Researcher: An isoleucine on a strand of the chemotaxis protein CheW lies at the heart of this site, touched by two helices of a 63-residue minibinder.

The target sequence is: MSAATAENTTARQALEGNTHVPTERFLTFTSDGLSIGVSTNYVIEIITDHSITILPQVPDYVKGVINLRGQIIPIIDIRLRMGKPSIEYTETTCIIVLNINSTQIGIIVDAVQQVMDINKRQIAPVPVENQQELINGMISSGDRSVILFLDCEQLLQTY

The starting binder is: SDDEEEYEKFFKEIIEEARKASLAQLIHLENGLKVLINFALSEKWRKAFKKYKKEVQKLIEKQ

How do they fit together?

Modeller: Every complex here is a computed model, and every outcome is a prediction drawn from it, with nothing measured. That isoleucine is the target's Ile72. The binder meets it with Phe10, Phe11 and Ile14 from helix 1, and Leu29, Leu33 and Leu36 from helix 2. Further along the binder, Leu41, Ser42 and Trp45 lie against the target loop running from Pro56 to Pro59.

Researcher: Is binding lost with F10I?

Modeller: Yes, predicted binding declines. The binder's Phe10 spreads its ring across the target's Thr53, Val65, Ile66, Asn67 and Ile72, whereas isoleucine reaches only Thr53. Both side chains are hydrophobic, so the difference probably lies in size and shape. The starting design remains the running best.

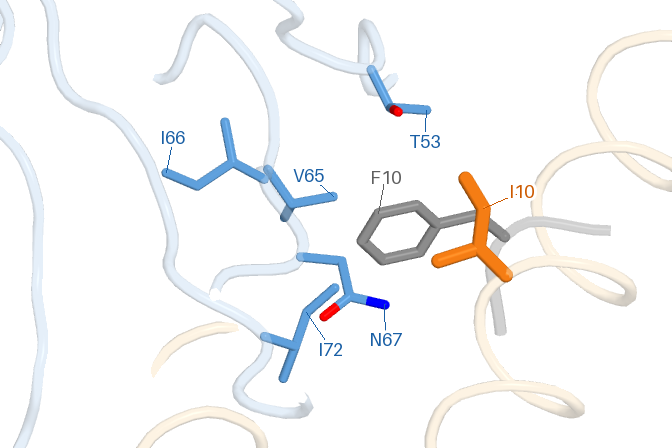
F10I is shown with the old side chain in gray, the new one in orange, and target residues Thr53, Val65, Ile66, Asn67 and Ile72 in blue. Here and below, any dashes link polar atoms that lie close in one sampled model; a bond that most other predictions lack is treated as absent in the text.

Researcher: Good or bad for binding: I14T, one turn along helix 1?

Modeller: Bad, by the prediction. The binder's Ile14 rests against the target's Asn67, Gly70 and Ile72. Threonine keeps Ile72 and hydrogen-bonds to Asn67, but gives up the other packing. The new bond apparently does not repay the lost nonpolar contact, so isoleucine stays.

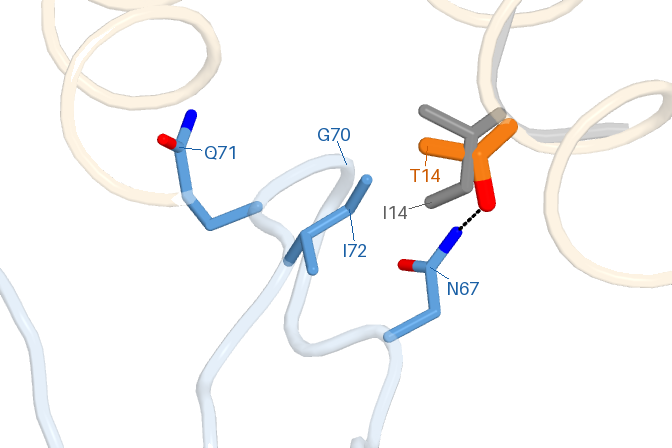
I14T is shown beside target residues Asn67, Gly70 and Ile72.

Researcher: Does G32N, in helix 2, help or hurt?

Modeller: It helps predicted binding. The binder's Gly32 only grazes the target's Ile72 and Pro74. Asparagine hydrogen-bonds to the target's Gln71 and Gln104 and to the backbone of Ile72 and Gln104, while packing against those last two. Its amide can both donate and accept hydrogen bonds, which likely suits this polar spot. This mutant becomes the running best.

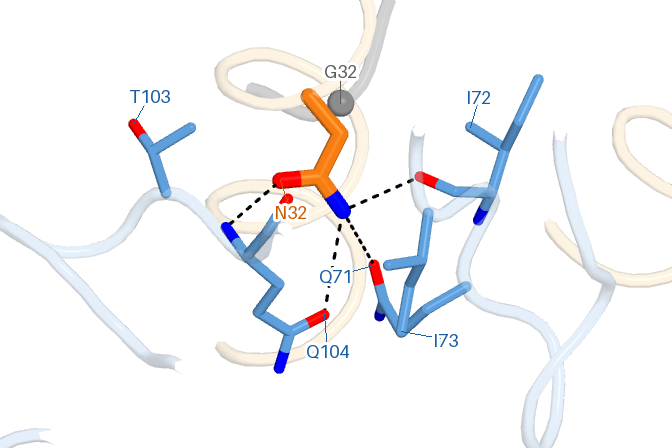
G32N is shown among target residues Gln71, Ile72 and Gln104.

Researcher: Does the L36Y mutant bind less or more avidly than the running best?

Modeller: Far less avidly, according to the prediction. Leu36, on binder helix 2, sits against the target's Val65, Ile72 and Pro74. With tyrosine the binder cannot be placed reliably, so there are no new contacts to interpret. A long, rigid ring may simply not fit this hydrophobic patch. Leucine is kept.

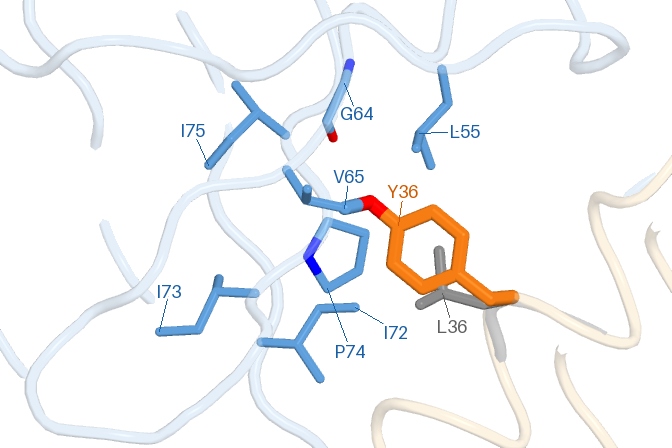
L36Y is shown near target residues Val65, Ile72 and Pro74.

Researcher: Is L41P, in the loop after helix 2, a neutral change for binding?

Modeller: No, it is predicted to be highly detrimental. The binder's Leu41 lies along the target's Gln57, Val58 and Pro59, with a backbone-to-backbone hydrogen bond to Gln57. Proline, which has no backbone NH and stiffens a loop, loses that bond and the Pro59 contact. Covering less of the target, with nothing gained in return, is the likely problem. The substitution is dropped.

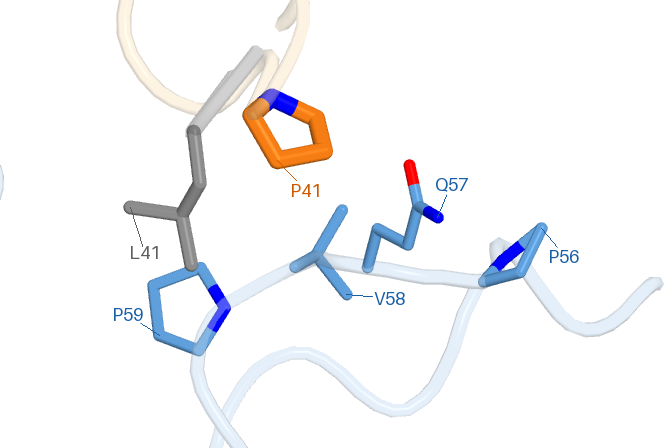
L41P is shown against target residues Gln57, Val58 and Pro59.

Researcher: Is binding lost with F11G, in helix 1?

Modeller: No, predicted binding is preserved. The binder's Phe11 touches the target's Ile72, and glycine makes no lasting contact. Elsewhere, binder residues Glu6, Phe39 and Trp45 gain contacts with the target's Thr53, Pro74 and Pro56, respectively. These may compensate, or the ring may contribute little. With no advantage, the mutant is not carried forward.

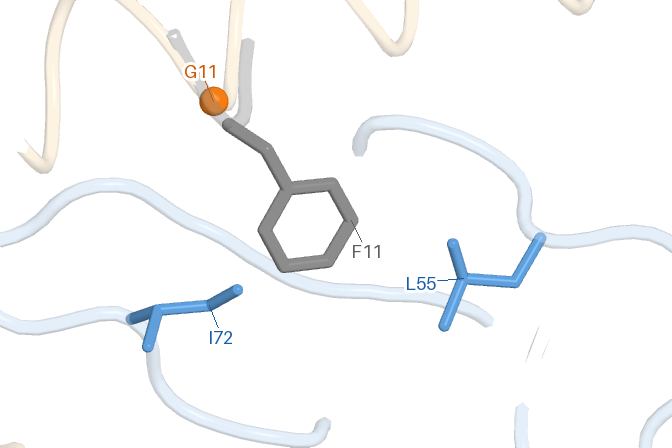
F11G is shown beside target residues Leu55 and Ile72.

Researcher: Is F10K good or bad for binding?

Modeller: Bad, in the model. Lysine touches and hydrogen-bonds to the target's Thr53 but abandons the ring's other partners. The binder's Asn32 also loses its bond to the target's Gln71 and its packing against Ile72. A flexible, charged chain seems a poor replacement for a broad nonpolar face, and Phe10 stays.

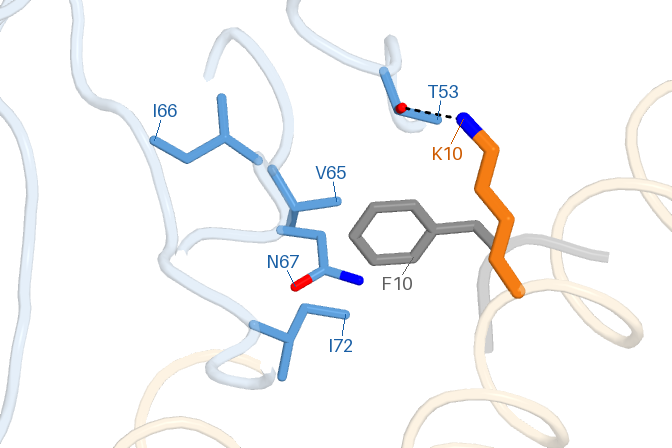
F10K is shown with target residues Thr53, Val65, Asn67 and Ile72.

Researcher: Does Q25Y, in helix 2, help or hurt?

Modeller: It hurts computed binding. The binder's Gln25 hydrogen-bonds through its backbone to the target's Gln71. Tyrosine keeps that bond, leans on Gln71 and adds a bond to the backbone of the target's Arg69. The contacts do not explain the decline. Glutamine is retained.

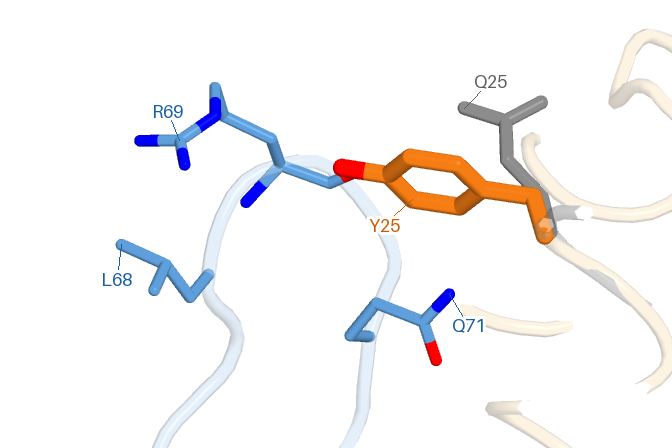
Q25Y is shown near target residues Leu68, Arg69 and Gln71.

Researcher: Would the F39Y mutant bind less or more avidly than the running best?

Modeller: About equally avidly, as modelled. Phe39, on binder helix 2, contacts the target's Val62, Ile76 and Thr158. Tyrosine keeps them all and also reaches Tyr61. The shared ring probably does the work, with the hydroxyl merely tolerated, and the running best is unchanged.

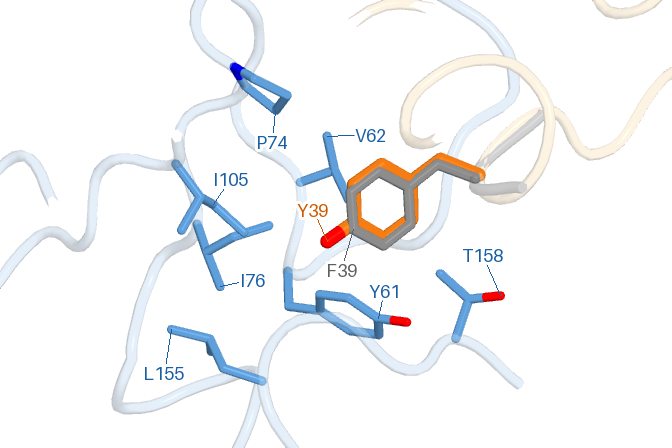
F39Y is shown among target residues Tyr61, Val62, Ile76 and Thr158.

Researcher: Is L36R neutral as far as binding goes?

Modeller: No, the predicted loss is large. Leucine's fit against the target's Val65, Ile72 and Pro74 gives way to a complex too uncertain to read. Arginine would bring a charge onto a nonpolar surface. Together with the tyrosine result, this suggests little tolerance for anything larger and more polar than leucine, which stays.

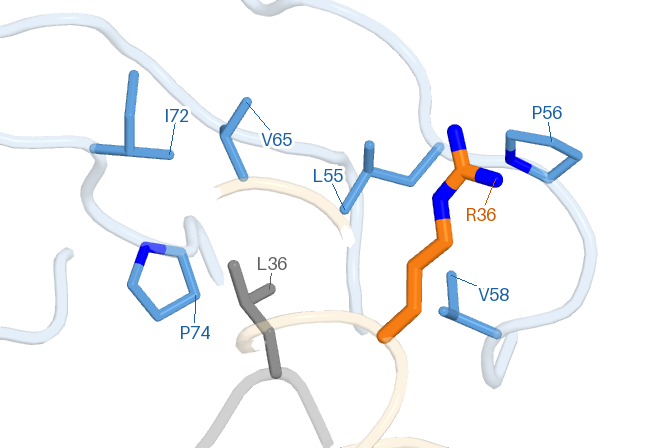
L36R is shown with target residues Leu55, Val65, Ile72 and Pro74.

Researcher: Is binding lost with N32T?

Modeller: Yes, it is expected to decline. Threonine keeps the hydrogen bond to the target's Ile72 backbone and touches Ile72 and Pro74, but asparagine's bonds to Gln71 and Gln104 disappear. Binder helix 1 loses some packing too. A short side chain with one hydroxyl probably cannot bridge the groups that the amide does, so Asn32 is kept.

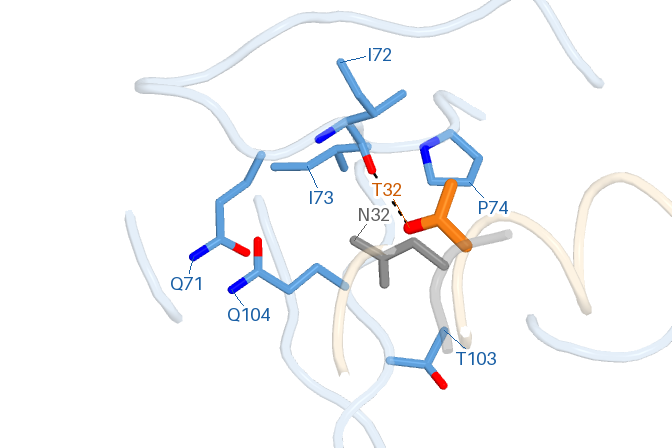
N32T is shown beside target residues Gln71, Ile72, Pro74 and Gln104.

Researcher: Good or bad for binding: V35R, in helix 2?

Modeller: Bad, the prediction says. In the running best, Val35 only brushes the target's Pro74, Thr103 and Leu156. Arginine hydrogen-bonds to Thr103 and lies against it and Tyr159. However, the binder's His28 loses packing with the target's Gln104, as does its Asn31 with the target's Ser102 and Thr103. The long side chain may unsettle its neighbours. Valine remains.

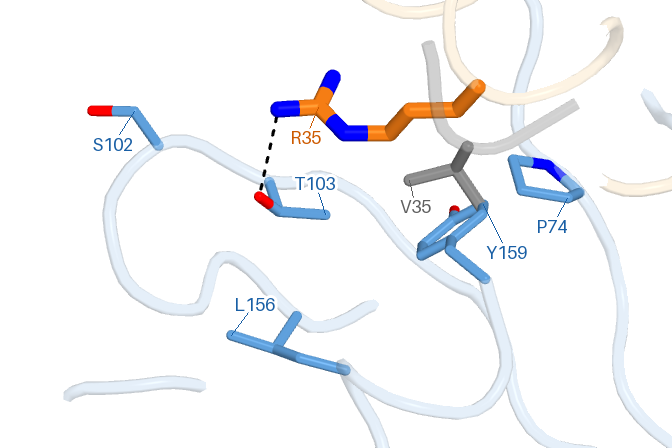
V35R is shown near target residues Thr103, Leu156 and Tyr159.

Researcher: Does F10S help or hurt?

Modeller: It hurts predicted binding. Serine holds no stable contact with the target patch that phenylalanine covers. As with lysine, the binder's Asn32 loses its bond to the target's Gln71 and its packing against Ile72, hinting that the ring also helps seat helix 2. The mutant is set aside.

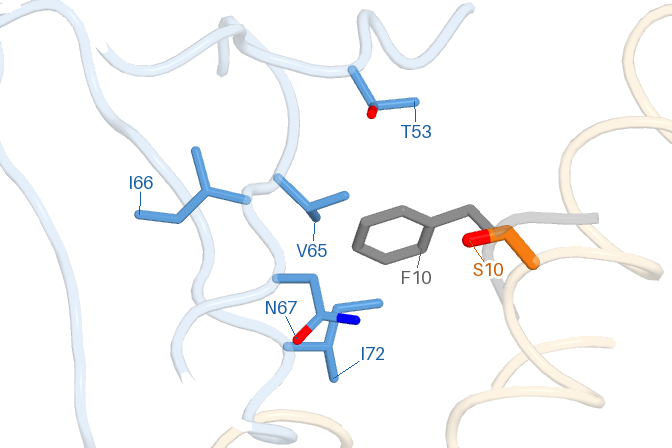
F10S is shown with target residues Thr53, Val65, Ile66 and Asn67.

Researcher: Does the F11W mutant hold the target less or more avidly than the running best?

Modeller: Its computed binding is about the same. Phenylalanine rests on the target's Ile72, while tryptophan only skims it. Since neither removing nor enlarging the ring matters much, this binder position looks permissive. Phe11 stays.

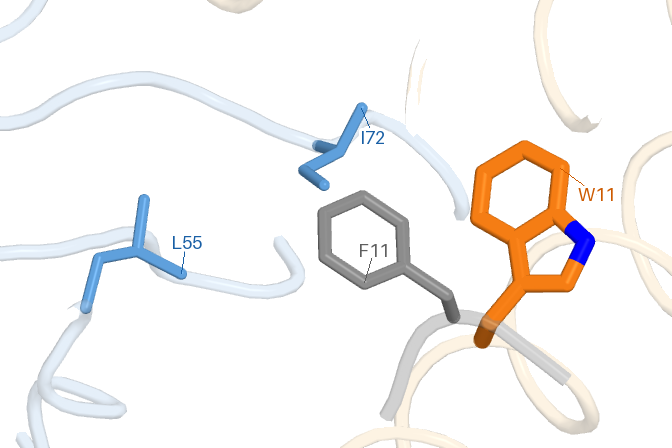
F11W is shown next to target residues Leu55 and Ile72.

Researcher: Is L41W a neutral change?

Modeller: No, it is predicted to be beneficial. Tryptophan gives up leucine's packing and backbone bond with the target's Gln57, keeps Val58 and Pro59, and extends to Val62 and Pro74. The binder also shifts. Its Glu17 now hydrogen-bonds to the target's Asn67, its Phe39 meets Leu156 and its Trp45 meets Leu55, while its Gln25 and His28 lose their bonds to the target's Gln71 and Ser102. Wider hydrophobic coverage by the indole plausibly outweighs those losses. This mutant, carrying G32N/L41W, becomes the running best.

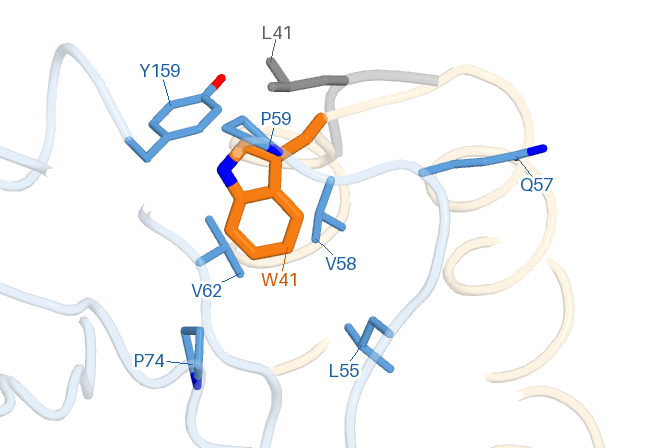
L41W is shown with the old binder laid onto the new pose, near target residues Gln57, Val58, Pro59, Val62 and Pro74.

Researcher: On this background, is binding lost with I14T?

Modeller: Yes, predicted binding falls steeply. Threonine again trades packing against the target's Asn67 for a hydrogen bond and keeps Ile72, and the binder's Asn32 now loses its packing against that isoleucine. The penalty is larger than before, perhaps because the shifted binder relies more on Ile14, which is kept.

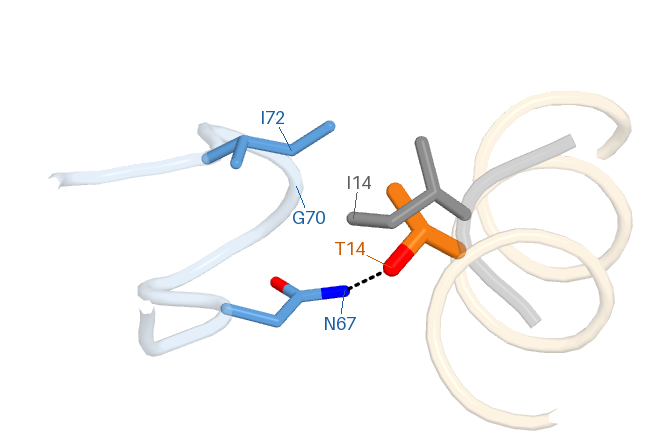
I14T is shown with target residues Asn67, Gly70 and Ile72.

Researcher: Good or bad for binding: F10A?

Modeller: Very bad, as modelled. Alanine maintains none of the ring's contacts, and the binder moves. Its Gln25 and His28 regain their earlier bonds, but its Tyr7 leaves the target's Pro56, its Glu17 loses the bond to Asn67, and its Asn32 stops packing against Ile72. A methyl group is probably too small to anchor helix 1. Phenylalanine stays.

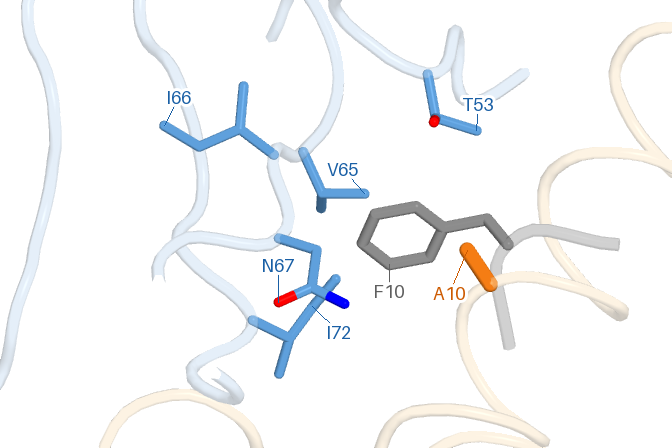
F10A is shown beside target residues Thr53, Val65, Asn67 and Ile72.

Researcher: Does F10Y help or hurt?

Modeller: It hurts predicted binding badly. Tyrosine still covers the target's Thr53, Val65, Ile66 and Asn67, and adds hydrogen bonds to the backbone of the last two. Yet both it and the binder's Asn32 lose packing against the target's Ile72, and the binder's Phe39 leaves Leu156. Accommodating the hydroxyl may disturb the wider fit, though the contacts only partly explain so large a loss. The running best stands.

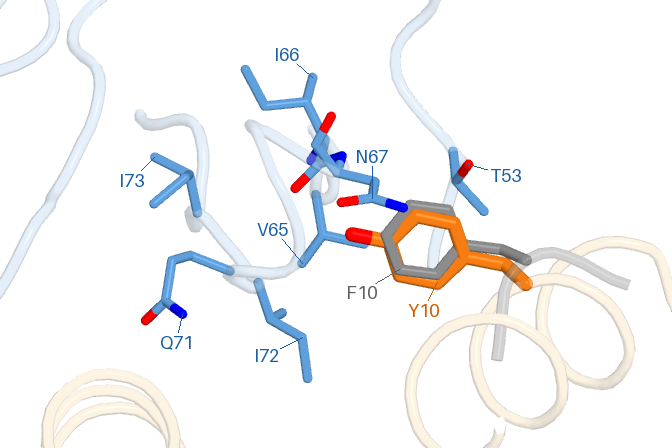
F10Y is shown among target residues Thr53, Val65, Ile66, Asn67 and Ile72.

Researcher: Does the V35L mutant bind less or more avidly than the running best?

Modeller: Less avidly, by the prediction. Valine here touches the target's Thr103, and leucine adds Leu156, while some hydrogen bonds return along binder helix 2. But the binder's Phe39 loses Leu156 and its Trp41 loses the target's Val62. As with arginine, a larger residue seems to gain contacts at its neighbours' expense. Valine is retained.

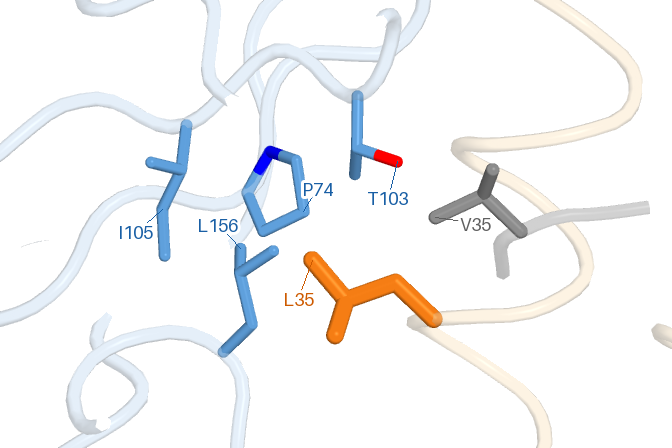
V35L is shown near target residues Pro74, Thr103 and Leu156.

Researcher: Which design comes out best overall?

Modeller: The G32N/L41W mutant, which is predicted to bind far better than the starting design and has a confidently modelled interface.

Its sequence is: SDDEEEYEKFFKEIIEEARKASLAQLIHLENNLKVLINFAWSEKWRKAFKKYKKEVQKLIEKQ

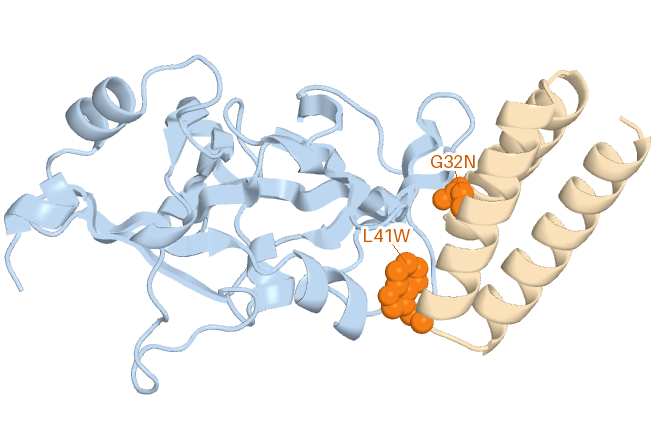
The whole final complex is shown with the target in pale blue, the binder in pale orange and the G32N/L41W side chains as orange spheres.

Researcher: What does this target want from a binder?

Modeller: The predictions favor closely fitted hydrophobic side chains around the target's Ile72: phenylalanine at binder position 10, isoleucine at 14 and leucine at 36. They favor asparagine at 32, where an amide can hydrogen-bond to the target's strand backbone, and tryptophan at 41, where a broad ring spans the target's Val58, Pro59, Val62 and Pro74. Binder position 35 does best with a compact valine. There is more freedom at 11, and either phenylalanine or tyrosine serves at 39, though both positions are only varied before the binder shifts.

On the binder, the predictions disfavor removing the ring at 10 or adding a hydroxyl to it, threonine at 14 or 32, tyrosine at 25, larger residues at 35, bulky polar or charged residues at 36, and proline at 41. Several mutants gain a hydrogen bond and still lose predicted affinity, so a new contact has to be weighed against the packing it displaces.